Researcher: The target is a PgdA/CDA1 family peptidoglycan/xylan/chitin deacetylase from Chitinophaga.

Target sequence: MKQILLTVLYLLGSLSAVCQQGTEIKEIPVLCYHHIYEGTNEKNDLLHISVAQFEQQLQALAANGYQSITPDILAAYLQGQAVLPTHPVLITFDDSHATHYTLAAPALKHFGFTGVFFVMTVTINKAGYLSAQQISSLATAGHFIGCHTWDHQPLMKGSINWHQQLNKPKSELEQLTGKPVISLAYPYGIWDSTAIAEVKAVGFKAAFQLNKAPDKEYPIYTIRRLMVSGAWSGTYLIGKMETVFSH

Starting minibinder: MTPEEGKEKFERLVKETNSKLKVSVSIDEESQELIVYDANGKKIADIDATDEEEIEQFVAMMSA

Backbone model:
């Protein structure tokens, strides 16, 4: 499967030779982290990473010349409207864990990265999850807040209350941060054509799934993410990113 | 591993989750894939029944 951006803005013949820096829109590495924890590495798996291993993975990104980008810059690039650094990466976090603020954000800052934090609004101010103040602080520090629905319901057609799952959470997060919330992460990476249509209608500019190839018709609303294992060394992470996204 | 062993592994790992995404699975004899269904019987995924890493990744996704 080719990149999610098969609709290359430069398919017009006269522009192909001019766009040396953006000749072909390439799939950009997007990382998906879940739970960050403090402790030893015994619990590291596809959903859990110790802060020590997370720092080793960030160190590997920095050592290999990766620069974090933002969801608005990614969306602009996918539309042929921006140029990216040589080794761009979007670093994302799901499920609104409080350790995204207490552990992940300080580590990101240490290595000069910014992240995107996808928040389930039902969790705001609940024990173990981000508080409203922590969400606001992440945004003030230069990170981006994204929507992870209200309560992590799979977004498949049927009995979905789209206003409750999309409109209201988007508006609430925008009020908390004072900034547009332009991106959504699909719970479980699950979507159908109805979900895409509703996500577009609400006003999101990009939406992220998990490991599946982007949909050919709606690549910007099905952006692939690599679920990062806490068991991976930094070297392994770099190799995995190159394997998944280099084509 | 055999498709039957893959199905057994999938079911064991799913039992260990506490996900809102409730699933069942069958083996498609023609494709040798695990076909994953939601609680309403709608197909939501195909998984290579012999690929241990793909099975583990899908079950991890159910907790994501």

Modeller: All structures and binding effects discussed here come from computational prediction, not from laboratory measurement.

Researcher: The first design makes p.Asp38Gly in a binder loop. What does that aspartate touch, and what happens?

Modeller: The starting binder has no reliable placement on the target, so its contacts are unknown. The modelled interface deteriorates. The glycine version is also unplaced, leaving no contacts to explain why.

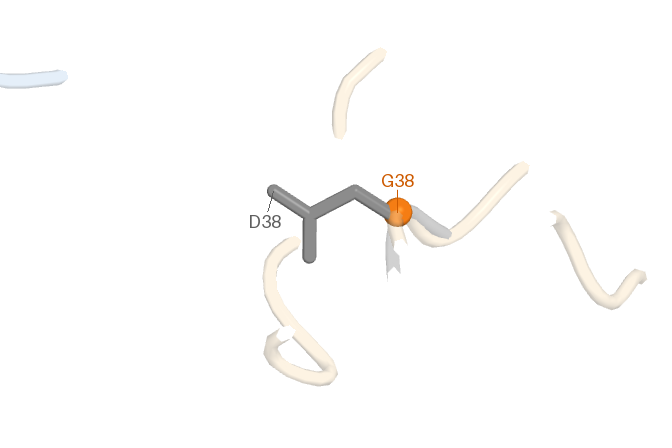
The p.Asp38Gly site, with no target residue near enough to draw; close-ups show old side chains gray, new ones orange and target residues blue. The close-ups each come from a single predicted structure, whose polar contacts are dashed; the text counts only contacts that most of the models share.

Researcher: Back on the starting sequence, what about p.Lys20Trp and p.Ala64His in loops, with p.Ile44Tyr in strand 3?

Modeller: None of the old residues has a known partner. Together the edits make the modelled interface deteriorate. Docking stays uncertain, and no single edit can be blamed.

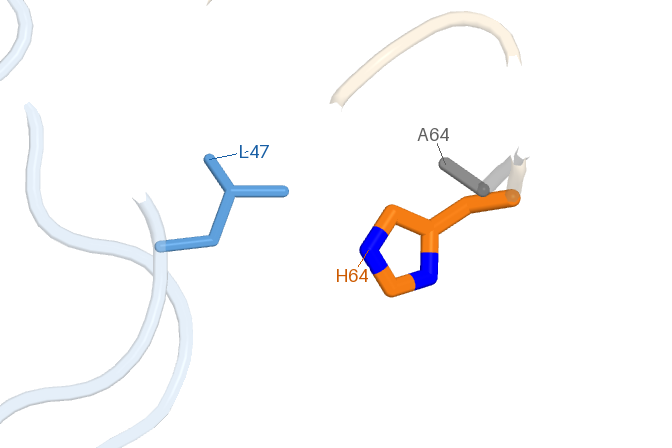
The p.Ala64His edit beside target Leu47.

Researcher: And three loop edits, p.Ser19Met, p.Lys20Arg and p.Ala64Tyr, again without known contacts?

Modeller: The modelled interface is about the same. The binder still finds no definite position, and the edits are dropped.

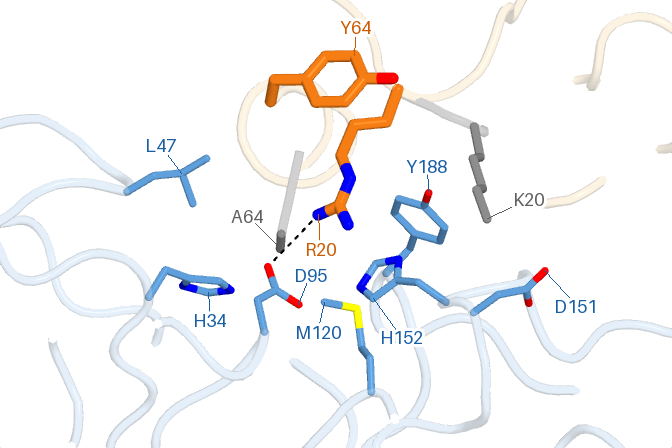
The p.Lys20Arg and p.Ala64Tyr edits, with target residues including His34, Asp95, His152 and Tyr188.

Researcher: What does p.Ala64Met do alone, at the binder's C-terminus?

Modeller: It leaves the modelled interface essentially unchanged. Neither alanine nor the longer methionine can be assigned a partner.

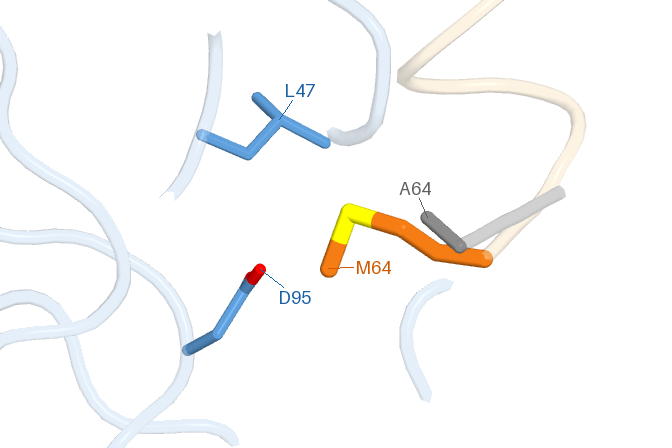
The p.Ala64Met edit with target Leu47 and Asp95.

Researcher: In helix 2, p.Met61Val swaps a flexible side chain for a short, branched one. Does that matter?

Modeller: The modelled interface holds roughly level. Placement is unreliable before and after, so this says little about the residue's surroundings.

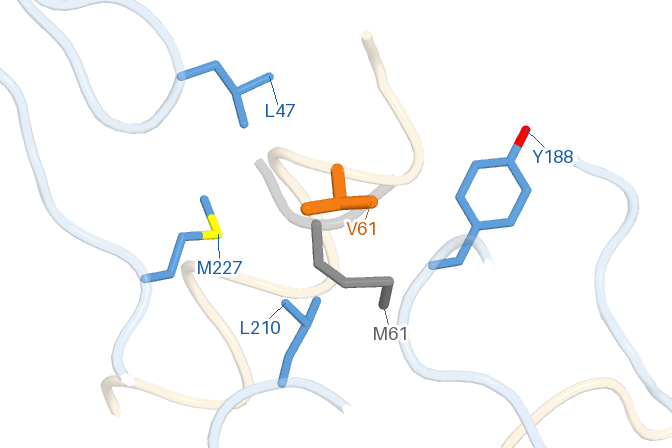
The p.Met61Val edit with target Leu47, Tyr188, Leu210 and Met227.

Researcher: What if that methionine becomes charged, with p.Met61Arg?

Modeller: Here the modelled interface deteriorates. Charge may be less welcome than a hydrophobic group, though no trustworthy contacts back that up. The start remains the running best.

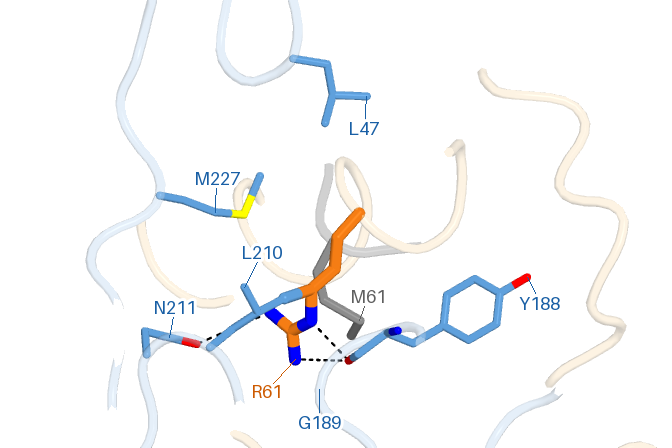
The p.Met61Arg edit with target residues including Tyr188, Leu210, Asn211 and Met227.

Researcher: How about an acid in place of the terminal alanine, p.Ala64Glu?

Modeller: There is no appreciable change in the modelled interface. Where the binder sits is still unresolved, and alanine stays.

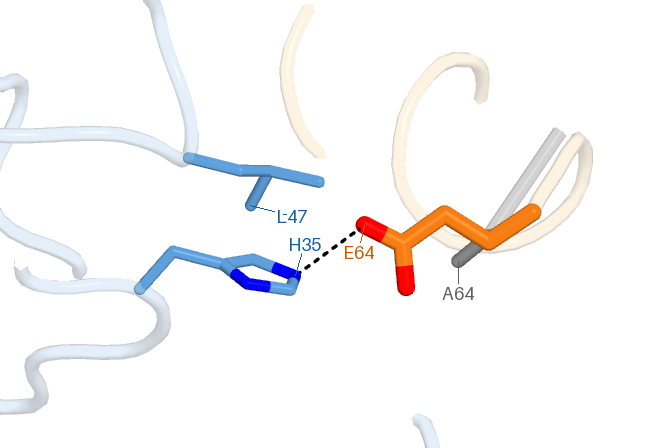
The p.Ala64Glu edit near target His35 and Leu47.

Researcher: Next is p.Gln57Val, replacing a polar residue in helix 2 whose partners are unknown.

Modeller: The modelled interface improves greatly. The binder now has a credible position, with its Val57 resting against target Asn211. A compact hydrophobic side chain probably buries more easily here than glutamine, whose amide needs hydrogen-bond partners. This becomes the running best.

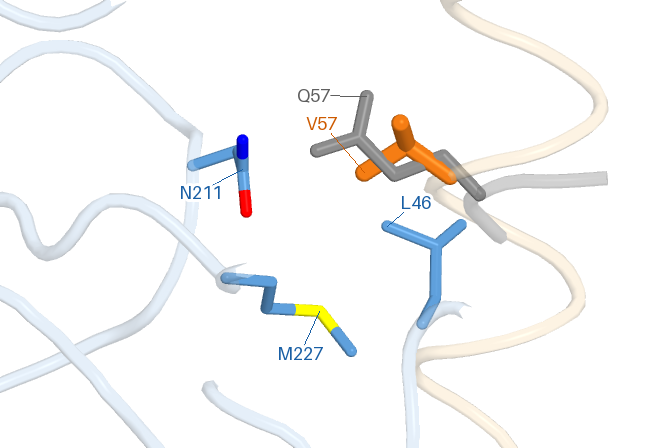
The p.Gln57Val edit with target Leu46, Asn211 and Met227.

Researcher: With Val57 carried forward, how does p.Ala64Met fare?

Modeller: Binder Ala64 now lies against target His34, and its backbone hydrogen-bonds to target His152. With the edit, the modelled interface deteriorates sharply. Met64 meets target Leu47 instead, and the binder shifts. Its Glu54 gains target Lys212 and its Val57 gains target Leu210 and Met227, but its Leu21 and Ile44 lose target Tyr188 and Met156, respectively. The new packing apparently cannot make up for the lost anchors.

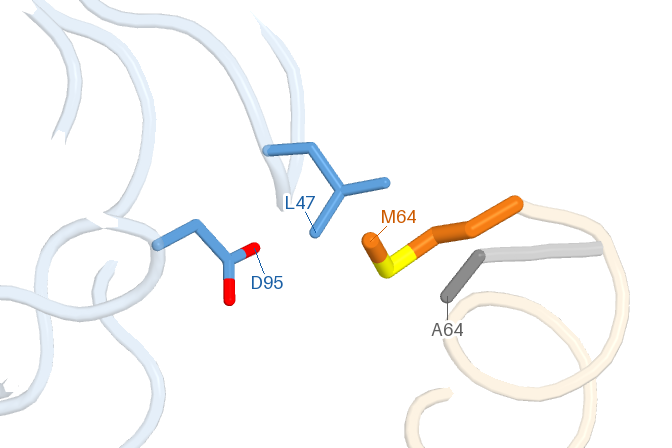
The p.Ala64Met edit in the Val57 binder, with target Leu47 and Asp95.

Researcher: What about p.Met61Lys on the running best?

Modeller: Binder Met61 nestles against target Leu210 and Met227. The modelled interface deteriorates with lysine, although it keeps both partners and hydrogen-bonds to target Asn211. Binder Ala60 gains target Leu47, while binder Leu21 and Ile44 again lose their packing. Putting a charge against this hydrophobic patch may cost more than the hydrogen bond returns.

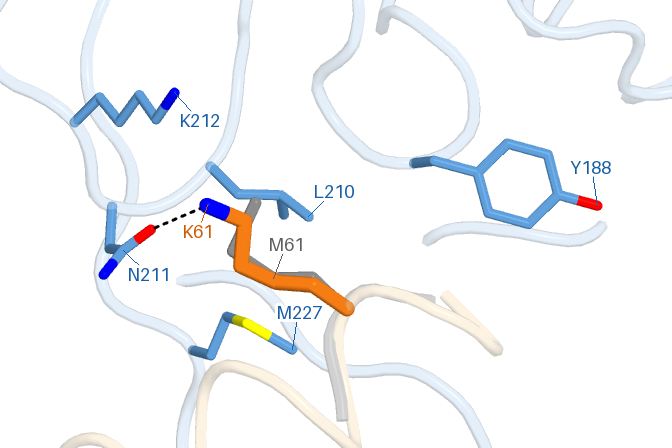
The p.Met61Lys edit with target Tyr188, Leu210, Asn211, Lys212 and Met227.

Researcher: The next design combines p.Lys42Thr, p.Ile44Val and p.Ser63Pro. What do the originals contact?

Modeller: Lys42, in a binder loop, grazes target Met156, Lys157 and Asp192. Binder Ile44 leans on target Met156, and Ser63, in helix 2, brushes target Leu47 and Tyr188. The modelled interface deteriorates severely, and the binder loses its defined position. Proline could distort the helix end and valine could shorten a useful contact, but their effects cannot be separated.

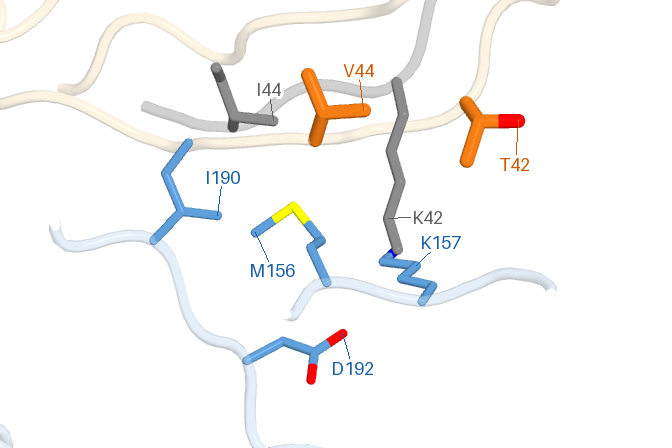
The p.Ile44Val and p.Lys42Thr edits with target Met156, Lys157, Ile190 and Asp192.

Researcher: And p.Ala60Trp, in helix 2?

Modeller: Binder Ala60 sits against target Leu46. Tryptophan makes the modelled interface deteriorate greatly, with no dependable docking left. The helix probably passes too close to the target here to fit an indole ring.

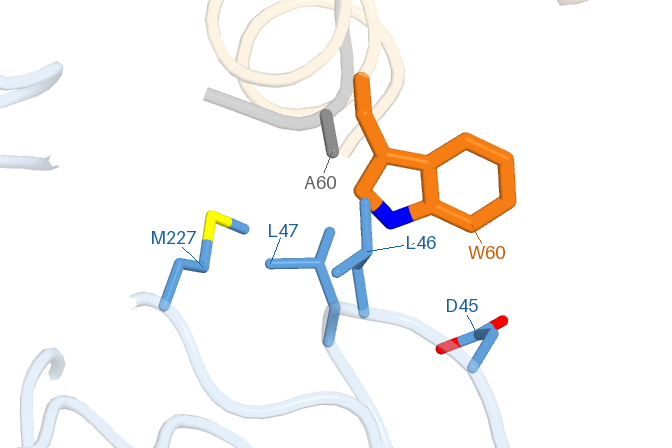
The p.Ala60Trp edit with target Asp45, Leu46, Leu47 and Met227.

Researcher: Further along that helix, what does p.Met62Leu do?

Modeller: Binder Met62 only skims target Tyr188 and Ile190. The modelled interface improves, and Leu62 joins Val57 in the running best. Leucine makes just a glancing contact with target Tyr188, so contacts do not explain the gain. It may steady the helix.

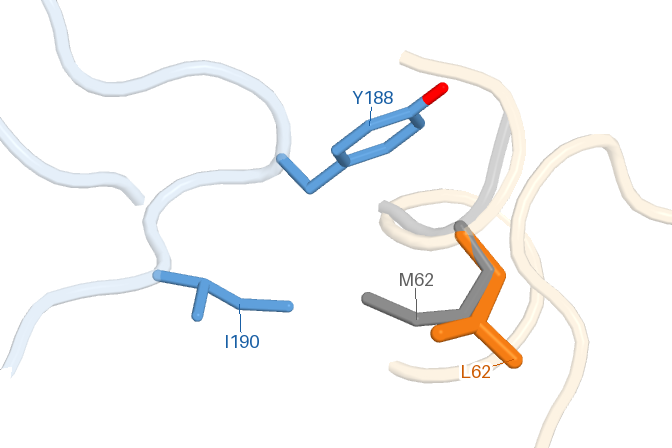
The p.Met62Leu edit with target Tyr188 and Ile190.

Researcher: What happens with p.Leu21Arg, p.Ile44Val and p.Ala64Glu together?

Modeller: Leu21, in a binder loop, presses on target Pro154 and Tyr188. Binder Ile44 still meets target Met156, and binder Ala64 holds target His34 and His152. The modelled interface deteriorates markedly. Arg21 only brushes target Tyr188, Val44 only brushes target Pro154, Met156 and Ile190, and Glu64 lands near the like charge of target Asp95. The binder shifts, bringing its Ala45, Glu54 and Val57 against target Ile190, Lys212 and Leu210, respectively. Repulsion and lost hydrophobic packing are both plausible causes.

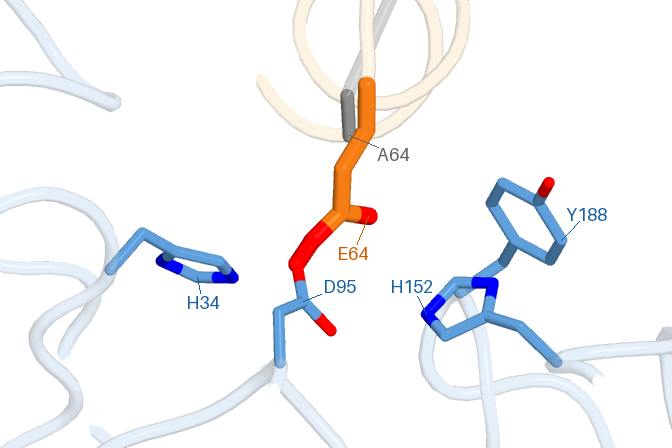
The p.Ala64Glu edit with target His34, Asp95, His152 and Tyr188.

Researcher: Binder Leu62 has only that light contact with target Tyr188. What follows from p.Leu62Asp?

Modeller: The modelled interface deteriorates. Aspartate grazes the same tyrosine, but the binder moves and its Ala64 lets go of target His34 and His152. Binder Asp46 and Glu54 pick up target Lys212, and binder Val57 reaches target Leu210. Aspartate is a poor helix former, so it may unsettle the nearby terminus. Leucine stays.

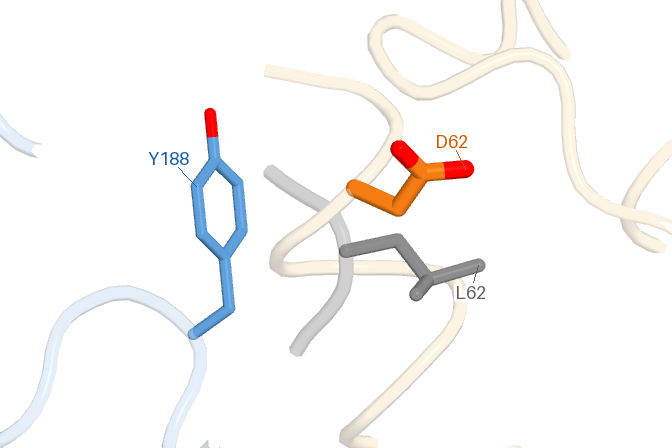
The p.Leu62Asp edit beside target Tyr188.

Researcher: How about p.Lys20Val, in the binder loop that carries Leu21?

Modeller: Binder Lys20 lies against target Tyr188. With valine the modelled interface deteriorates, and that contact becomes marginal. Lysine's long hydrocarbon stem probably reaches the ring in a way valine cannot.

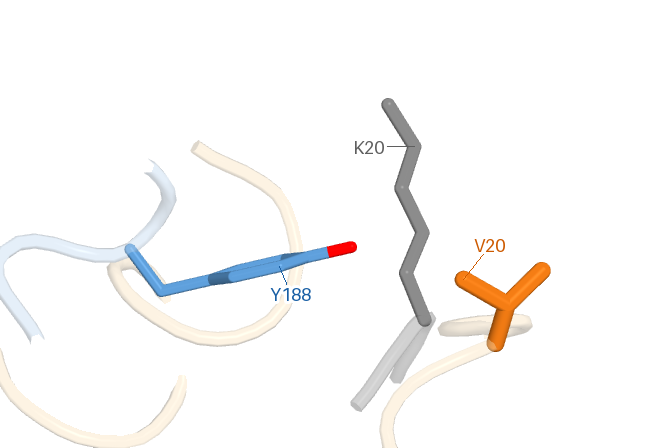
The p.Lys20Val edit beside target Tyr188.

Researcher: Another design combines p.Glu4Lys in helix 1, p.Ile27Leu in strand 1 and p.Ala64Trp. How does it compare?

Modeller: Binder Glu4 and Ile27 have no consistent target contact, while Ala64 has its usual hold on target His34 and His152. The modelled interface improves, and all three edits enter the running best. Trp64 fits against target Asp95, Met120, His152 and Tyr188, hydrogen-bonding to the latter two. Binder Ile44 gains target Ile190, and target Lys212 gains packing from binder Glu54 and a backbone hydrogen bond with binder Asp46. Since Lys4 and Leu27 still lack steady partners, the broad indole is the likeliest contributor, but no design isolates it.

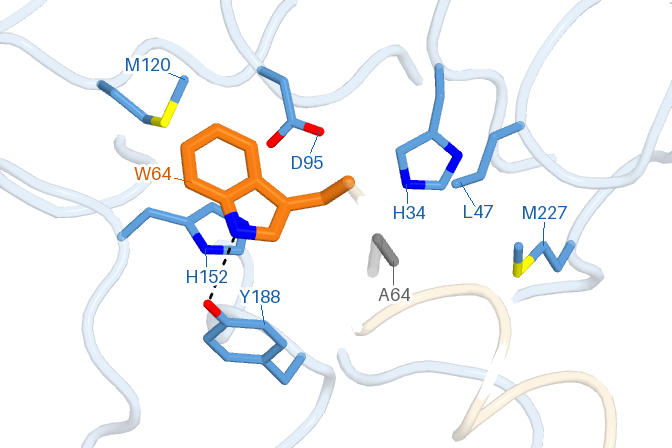
The p.Ala64Trp edit with target residues including Asp95, Met120, His152 and Tyr188.

Researcher: From there, what about p.Lys42Leu, p.Ala60Ser and p.Leu62Asn?

Modeller: Binder Lys42 skirts the target loop from Met156 to Ser159, binder Ala60 rests on target Leu46, and binder Leu62 grazes target Tyr188. The modelled interface deteriorates heavily, and the binder can no longer be placed reliably. Serine and asparagine may weaken helix 2 and its hydrophobic packing, though the loop edit could also contribute.

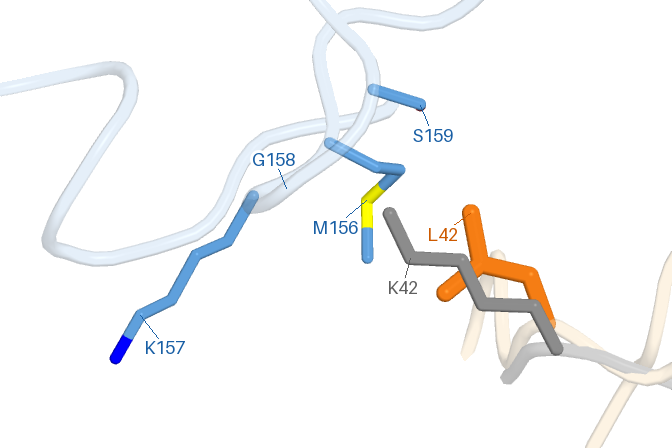
The p.Lys42Leu edit with target Met156, Lys157, Gly158 and Ser159.

Researcher: Which design is best overall?

Modeller: The one carrying p.Glu4Lys, p.Ile27Leu, p.Gln57Val, p.Met62Leu and p.Ala64Trp. Its modelled interface improves greatly on the start and is predicted with confidence.

Its sequence: MTPKEGKEKFERLVKETNSKLKVSVSLDEESQELIVYDANGKKIADIDATDEEEIEVFVAMLSW

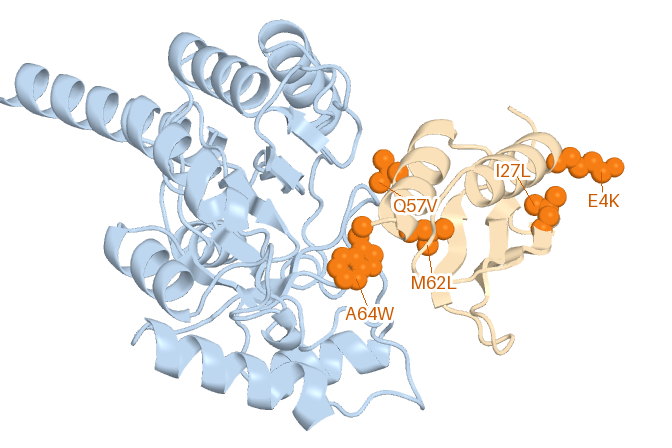
The whole final complex, with the target pale blue, the binder pale orange and side chains that differ from the start as orange spheres.

Researcher: What does this target want from a binder?

Modeller: The predictions favor a hydrophobic face on helix 2, sized to fit. Compact Val57 meets target Leu210, Asn211 and Met227, aromatic Phe58 meets target Ile190, and small Ala60 meets target Leu46. Flexible, uncharged Met61 spans target His34, Leu47, Leu210 and Met227. Just past the helix, Trp64 offers both packing and hydrogen bonds around target His152 and Tyr188.

Around that face, they favor hydrophobic Leu21 against target Pro154 and Tyr188, and Ile44 against target Ile190. The binder's acidic Asp46 and Glu53 form salt bridges with target Lys212 and Lys240, respectively, and its Glu54 also rests on that Lys212. No edit tests these acids or Phe58.

The predictions disfavor tryptophan at binder position 60, positive charge at 61, aspartate in place of leucine at 62, and shortening Lys20 to valine. Once Val57 is present, they also disfavor methionine at 64 and, less certainly, an acid there beside target Asp95.